User: The target is a NUDIX hydrolase from Hyphomicrobiales, possibly a single domain, and the binder is a nanobody.

Target sequence: MSRKDKKKRPADTQHQVGALPVRERDGRLEVCLITTRETSRWSIPKGWPMKGRNDWEAARIEAEQEAGLVGTVGKKPCGSFIYWKRRAEHFDLVEVCVYPLRVNATLPTWKEIGQRQVRWVLPADAALVVEEPGLSSLLQSMKP

Starting nanobody: EVQLVESGGGLVQAGGSLRLSCVASGIIIGRNFMAWYRQPPGNERDWVATIFLDIIEYADSVKGRFTVSRDNAKNTLYLQMNSLEPEDTATYYCWDANSRIWGQGTLVTVSS

How does this design sit?

Model: All structures and binding effects here are predictions, not measurements. Numbering is sequential along each chain, with no antibody scheme. The nanobody covers a patch of target strands, neighboring loops and a helix. In CDR1, F33 lies against target V22, E24, L29 and R102. CDR2 covers the area around target P100 and pairs E57 with target R102. CDR3 reaches target E24, G27, R28 and M142.

User: What does a mutant with R31Y, D54G and N98Q do?

Model: All three original residues hydrogen-bond to the target's backbone: R31 at C78, D54 at K75 and K76, and N98 at M142. The mutant is predicted to bind far worse and has no reliable pose. Such bonds depend on reach and geometry, which these replacements may disturb. The starting design remains the current lead.

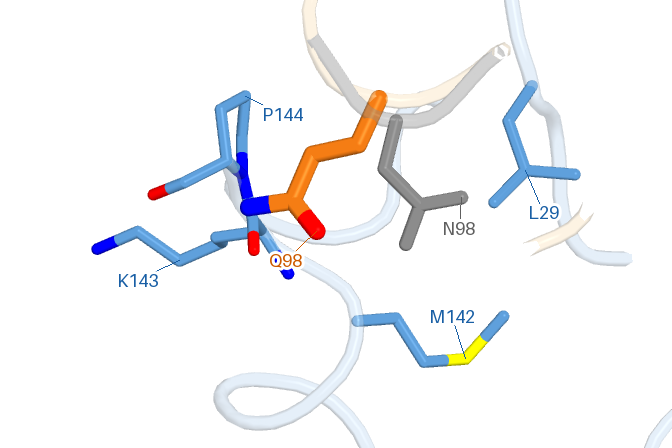
N98Q overlaid on the earlier pose near target L29, M142 and P144, with the old side chain gray, the new one orange and target residues blue. These views use one predicted model apiece and draw its polar contacts as dashes; a bond that most other predictions lack is treated as absent in the text.

User: What about S99G, in CDR3?

Model: S99 only grazes target P144. Predicted affinity rises sharply, making this the current lead. G99 also just brushes P144, but binder W95 gains a hydrogen bond to target E24. Glycine's flexibility may let the loop settle better.

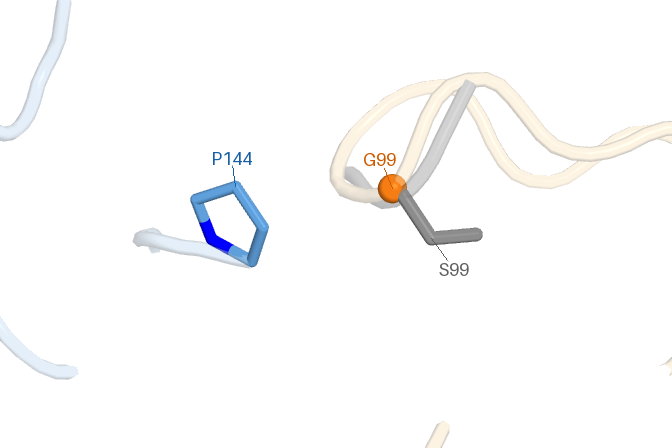
S99G beside target P144.

User: How does R31V with E57Y compare?

Model: R31 bonds to the backbone of target C78, while E57 hydrogen-bonds to target T72 and forms a salt bridge with R102. The mutant scores far below the current lead, and its placement is uncertain. Valine's side chain cannot hydrogen-bond and tyrosine lacks the negative charge, so either could contribute.

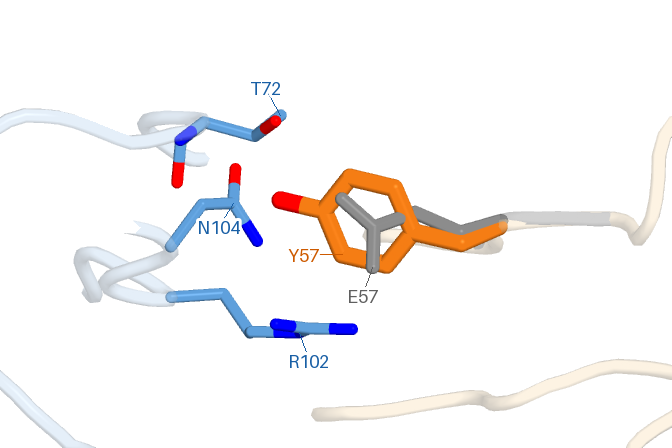
E57Y overlaid on the earlier pose near target T72, R102 and N104.

User: And W95K alone?

Model: In CDR3, W95 rests against target E24 and G27 and hydrogen-bonds to E24. Predicted affinity falls steeply, with no dependable pose. Lysine could in principle pair with E24, but in this sequence that apparently does not make up for losing the broad ring.

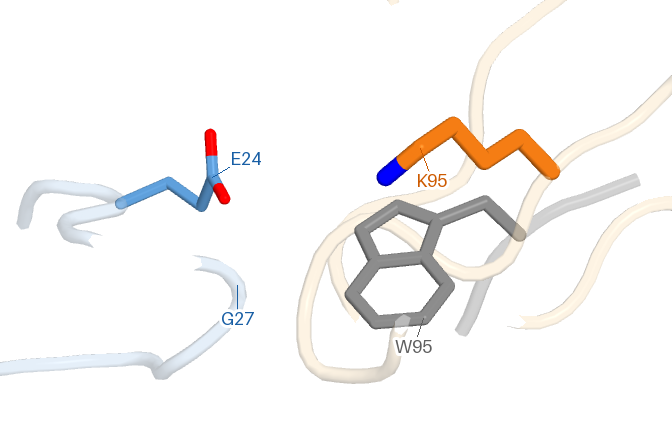
W95K beside target E24 and G27.

User: What happens with F52M, L53R and E57R, all in CDR2?

Model: F52 contacts target V22, P100 and M142, L53 contacts C78 and P100, and E57 pairs with R102. This mutant is predicted to bind much worse and cannot be placed confidently. One arginine brings charge to a nonpolar patch and the other faces a like charge, both plausible costs.

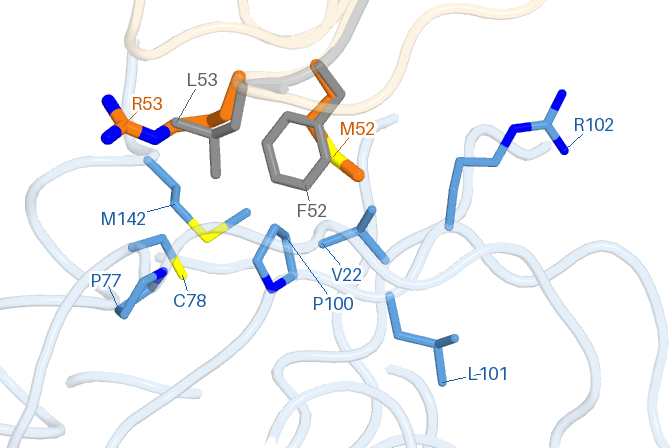
F52M and L53R overlaid on the earlier pose near target V22, C78, P100 and M142.

User: Suppose W95K comes with F33Y and R100N?

Model: W95 still meets target E24 and G27, and F33 touches V22, E24, L29 and R102. Binder R100 bonds to the backbone of target G27 but lies near the positive R28. The combination scores above the current lead and replaces it.

Y33 keeps the ring's contacts and adds a hydrogen bond to target R102. K95 forms a salt bridge with E24 and bonds to the G27 backbone, while N100 touches G27 and R28 without the charge repulsion. Elsewhere, binder Y37 bonds to target E24, binder T50 and E57 press against R102, and R31 loses its bond to C78. Since W95K alone scores poorly, lysine seems to depend on its partners, perhaps because removing R100 eases the crowding of positive charges.

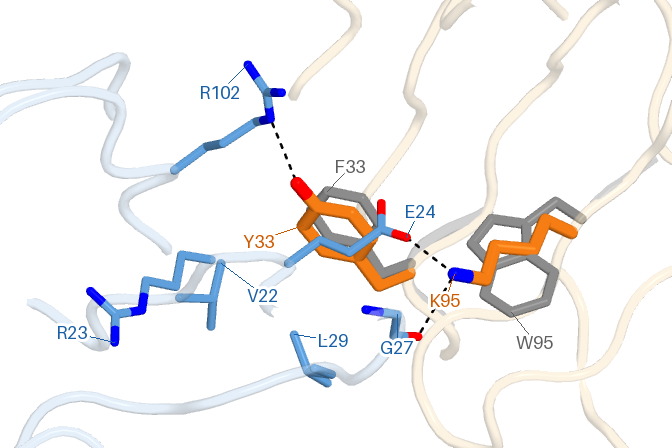
F33Y and W95K among target V22, E24, G27, L29 and R102.

User: How do T50S, I55E and G99E fare on that background?

Model: T50 touches target R102, and G99 skims R28 and P144. I55 nestles among target T72, V73, G74, P100, L101 and R102. The mutant scores far below the current lead, without a trustworthy pose. Burying a charge in the largely nonpolar site of I55 could be costly, though the other substitutions may matter too.

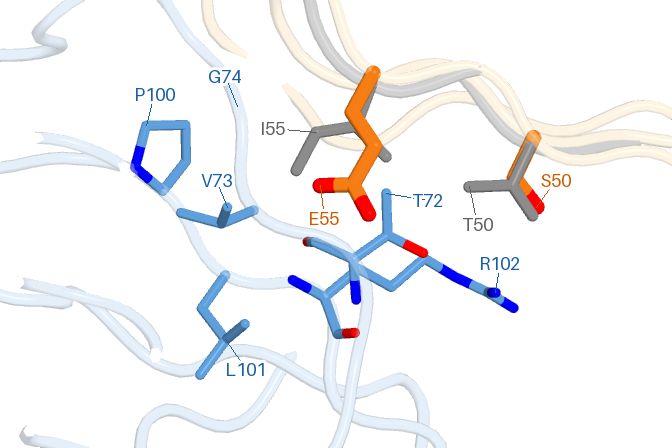
I55E and T50S overlaid on the earlier pose near target T72, P100 and R102.

User: What about I55F with G99S?

Model: I55 fills that site between target V73 and P100, and G99 has little target contact. Predicted affinity drops a long way, and the pose is unresolved. Phenylalanine may be too bulky, but G99S also undoes an earlier gain, so the ring cannot take all the blame.

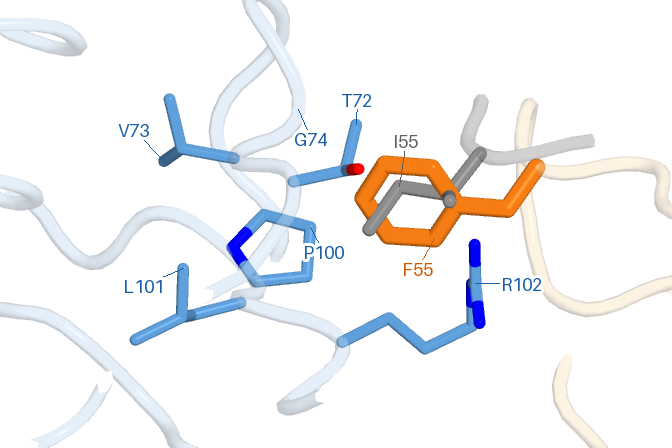
I55F among target T72, V73, G74, P100, L101 and R102.

User: And Y33F with I55T?

Model: Both original residues touch target R102, with Y33 also hydrogen-bonding to it. The pair is predicted to bind far worse, leaving no clear pose. Phenylalanine lacks the hydroxyl, and the smaller, more polar threonine may fill the neighboring site poorly.

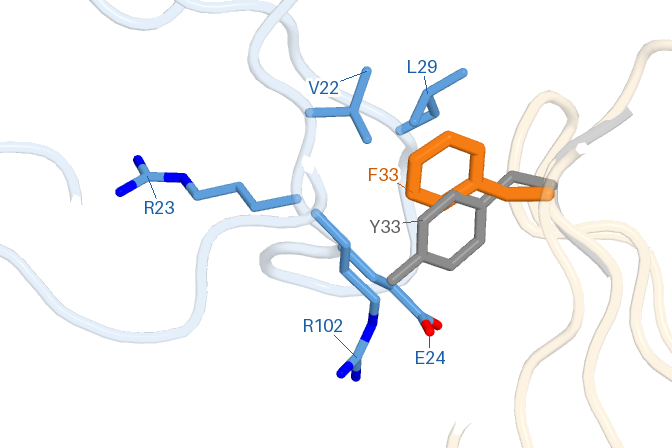
Y33F overlaid on the earlier pose near target V22, E24, L29 and R102.

User: What if CDR3 takes A97I, N98W and N100L?

Model: A97 touches target E24 and shares a backbone hydrogen bond with L29. N98 bonds to the M142 backbone, and N100 meets G27 and R28. This mutant scores well below the current lead, by a large margin, and its position is uncertain. The larger nonpolar side chains may crowd a loop that relies on close backbone approach.

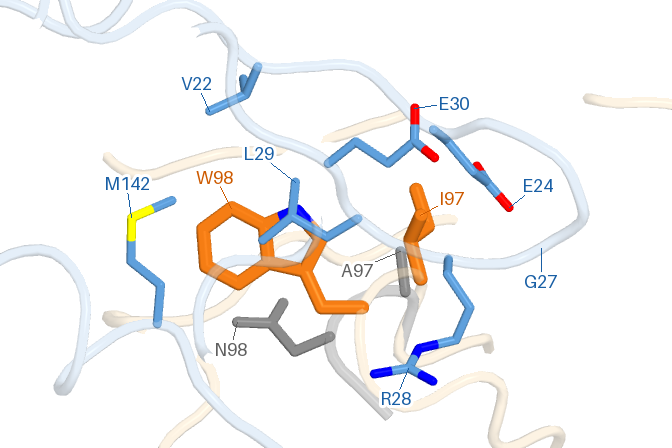
N98W and A97I overlaid on the earlier pose near target E24, L29 and M142.

User: How about R31N, F52L and I55R?

Model: In the current lead, R31 bonds to the backbone of target S141, F52 covers V22 and P100, and I55 lies beside R102. Predicted affinity falls heavily, with no credible pose. Asparagine has less reach, leucine offers less surface, and arginine may be repelled by R102; their effects cannot be separated.

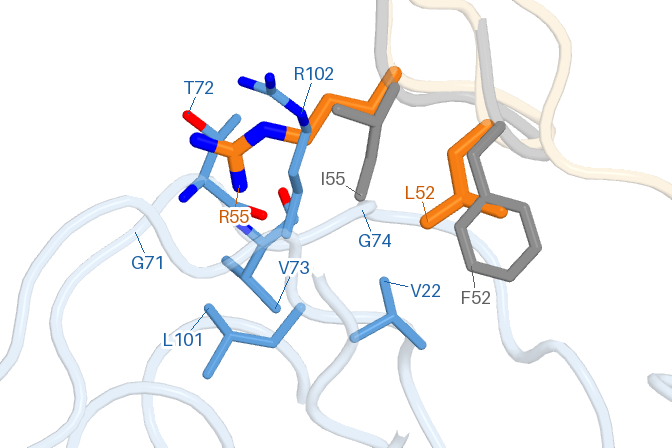
I55R and F52L overlaid on the earlier pose near target V22, V73 and R102.

User: What does D54W with I55E give?

Model: D54 lies against target G74 and K76 and bonds to the K75 and K76 backbone, with I55 tucked in next door. The mutant is predicted to bind much worse, and no pose is convincing. Moving the acid along by one residue probably sacrifices both the backbone bonds and the nonpolar fit.

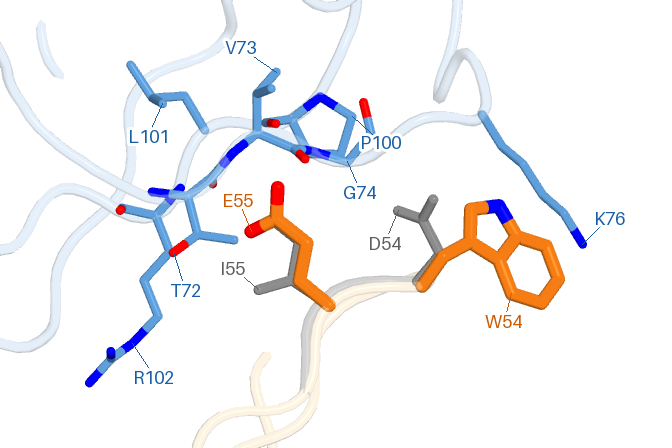
I55E and D54W overlaid on the earlier pose near target G74, K76 and P100.

User: And Y33L with F52P?

Model: Both rings meet target V22, with Y33 extending to R102 and F52 to P100. The result scores far below the current lead and lacks a reliable placement. Losing both rings likely leaves this surface poorly covered, and proline may distort CDR2.

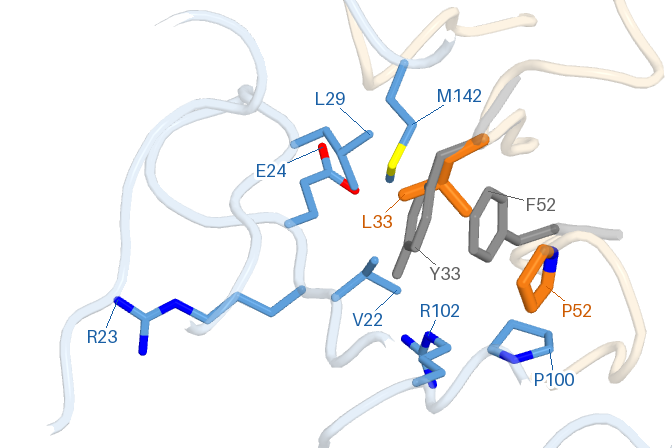
Y33L and F52P overlaid on the earlier pose near target V22, L29, P100 and R102.

User: What about L53M, D54L and E57Y?

Model: L53 touches target C78 and P100, D54 holds the K75 and K76 backbone, and E57 engages T72 and R102. Predicted affinity is much lower, and the pose is in doubt. Methionine is a fairly conservative swap, so losing both acids is the likelier explanation.

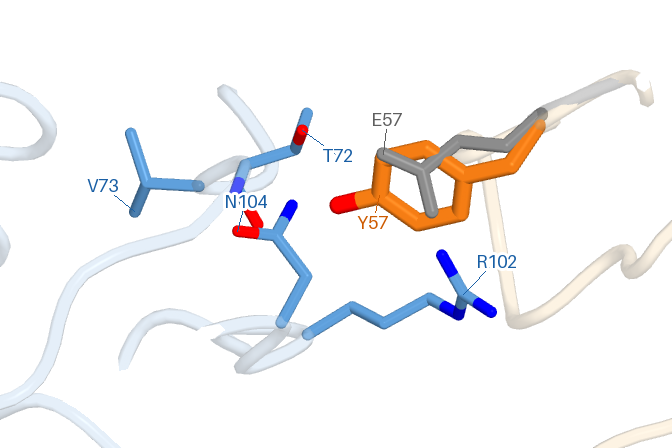
E57Y overlaid on the earlier pose near target T72, V73, R102 and N104.

User: How does F52M do alongside E57Q and N100K?

Model: F52 covers target V22 and P100, E57 pairs with R102, and N100 sits against R28. The mutant is predicted to bind far worse, with no firm placement. Glutamine keeps glutamate's shape but cannot form the salt bridge, and lysine returns a positive charge near R28. Those changes or the lost ring could be responsible.

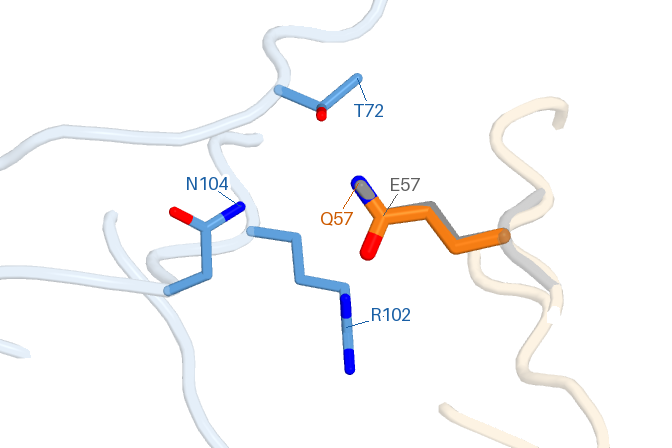
E57Q overlaid on the earlier pose near target T72, R102 and N104.

User: And A97S with G99Y?

Model: A97 touches target E24 and bonds backbone to backbone with L29, while G99 only skims R28 and P144. Predicted affinity rises, and this mutant becomes the current lead. S97 keeps the backbone bond and now leans on L29, while Y99 rests against P144. Binder R31 regains its bond to target C78 and E57 fits against T72, although K95 loses some contact with E24 while keeping the salt bridge. Aromatic rings pair well with proline, which may help, but neither substitution is tested alone.

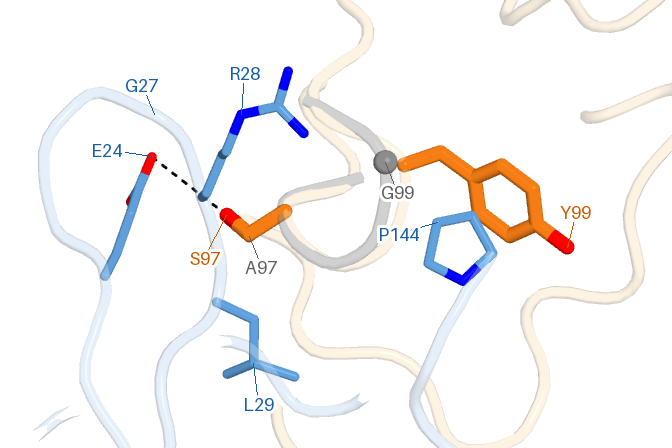
A97S and G99Y near target E24, L29 and P144.

User: What happens with R31S and Y33F?

Model: R31 bonds to the target's C78 backbone, and Y33 to R102. The mutant scores below the current lead. S31 makes no lasting contact, and F33 keeps the ring's contacts without the hydrogen bond. Binder T50 and E57 also lose close packing with target R102, as does E57 with T72. The hydroxyl may help organize that corner, though the shorter residue 31 could also explain the decline.

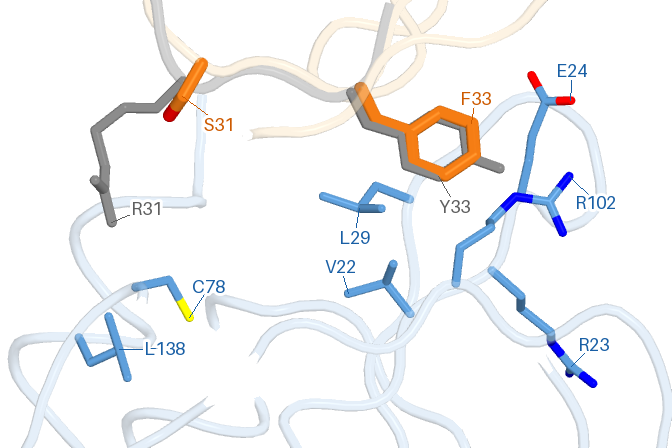
Y33F and R31S near target V22, L29, C78 and R102.

User: And E57K with K95W?

Model: Each original residue forms a salt bridge, E57 with target R102 and K95 with target E24. Predicted affinity falls sharply, and the pose is undetermined. Neither bridge can survive, and K57 would face a like charge. Tryptophan serves at 95 in earlier leads, so the charge reversal is the stronger suspect.

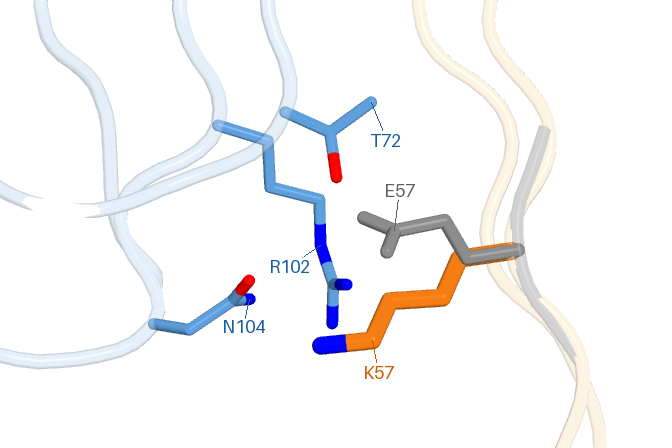
E57K overlaid on the earlier pose near target T72, R102 and N104.

User: Which design is best overall?

Model: The one carrying F33Y, W95K, A97S, S99Y and R100N, with position 99 passing through glycine on the way. It is predicted to bind far better than the start, and its modelled interface is confident.

Final nanobody: EVQLVESGGGLVQAGGSLRLSCVASGIIIGRNYMAWYRQPPGNERDWVATIFLDIIEYADSVKGRFTVSRDNAKNTLYLQMNSLEPEDTATYYCKDSNYNIWGQGTLVTVSS

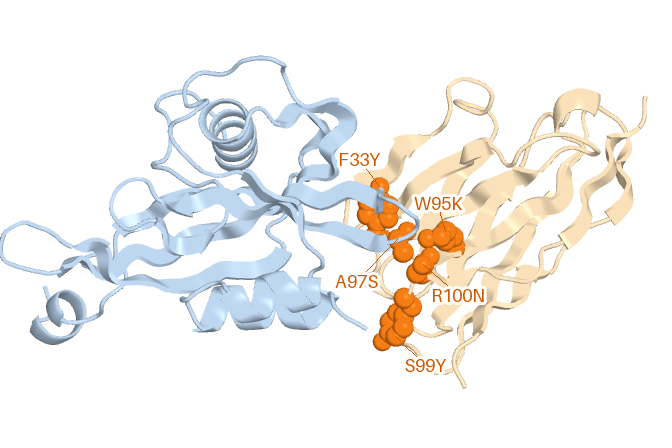
The final complex, with the target pale blue, the binder pale orange and side chains that differ from the start as orange spheres.

User: So what does this target want from a binder?

Model: The predictions favor a nonpolar center bordered by matched charges. Aromatic Y33 and F52, with aliphatic L53 and I55, cover the surface around target V22, L29 and P100. Target R102 suits an acid at binder position 57 and a hydroxyl at 33. Target E24 suits K95, though lysine scores well only alongside Y33 and neutral N100. Binder R31, D54 and N98 supply hydrogen bonds to the target's backbone. In CDR3, a small residue at 97 fits beside target L29, and tyrosine at 99 meets P144.

The predictions disfavor positive charges facing target R102 or R28, replacing I55, removing the rings at 33 and 52, and adding bulk at 97 and 98. Most of that evidence comes from combined substitutions without reliable poses, so the individual preferences remain inferences.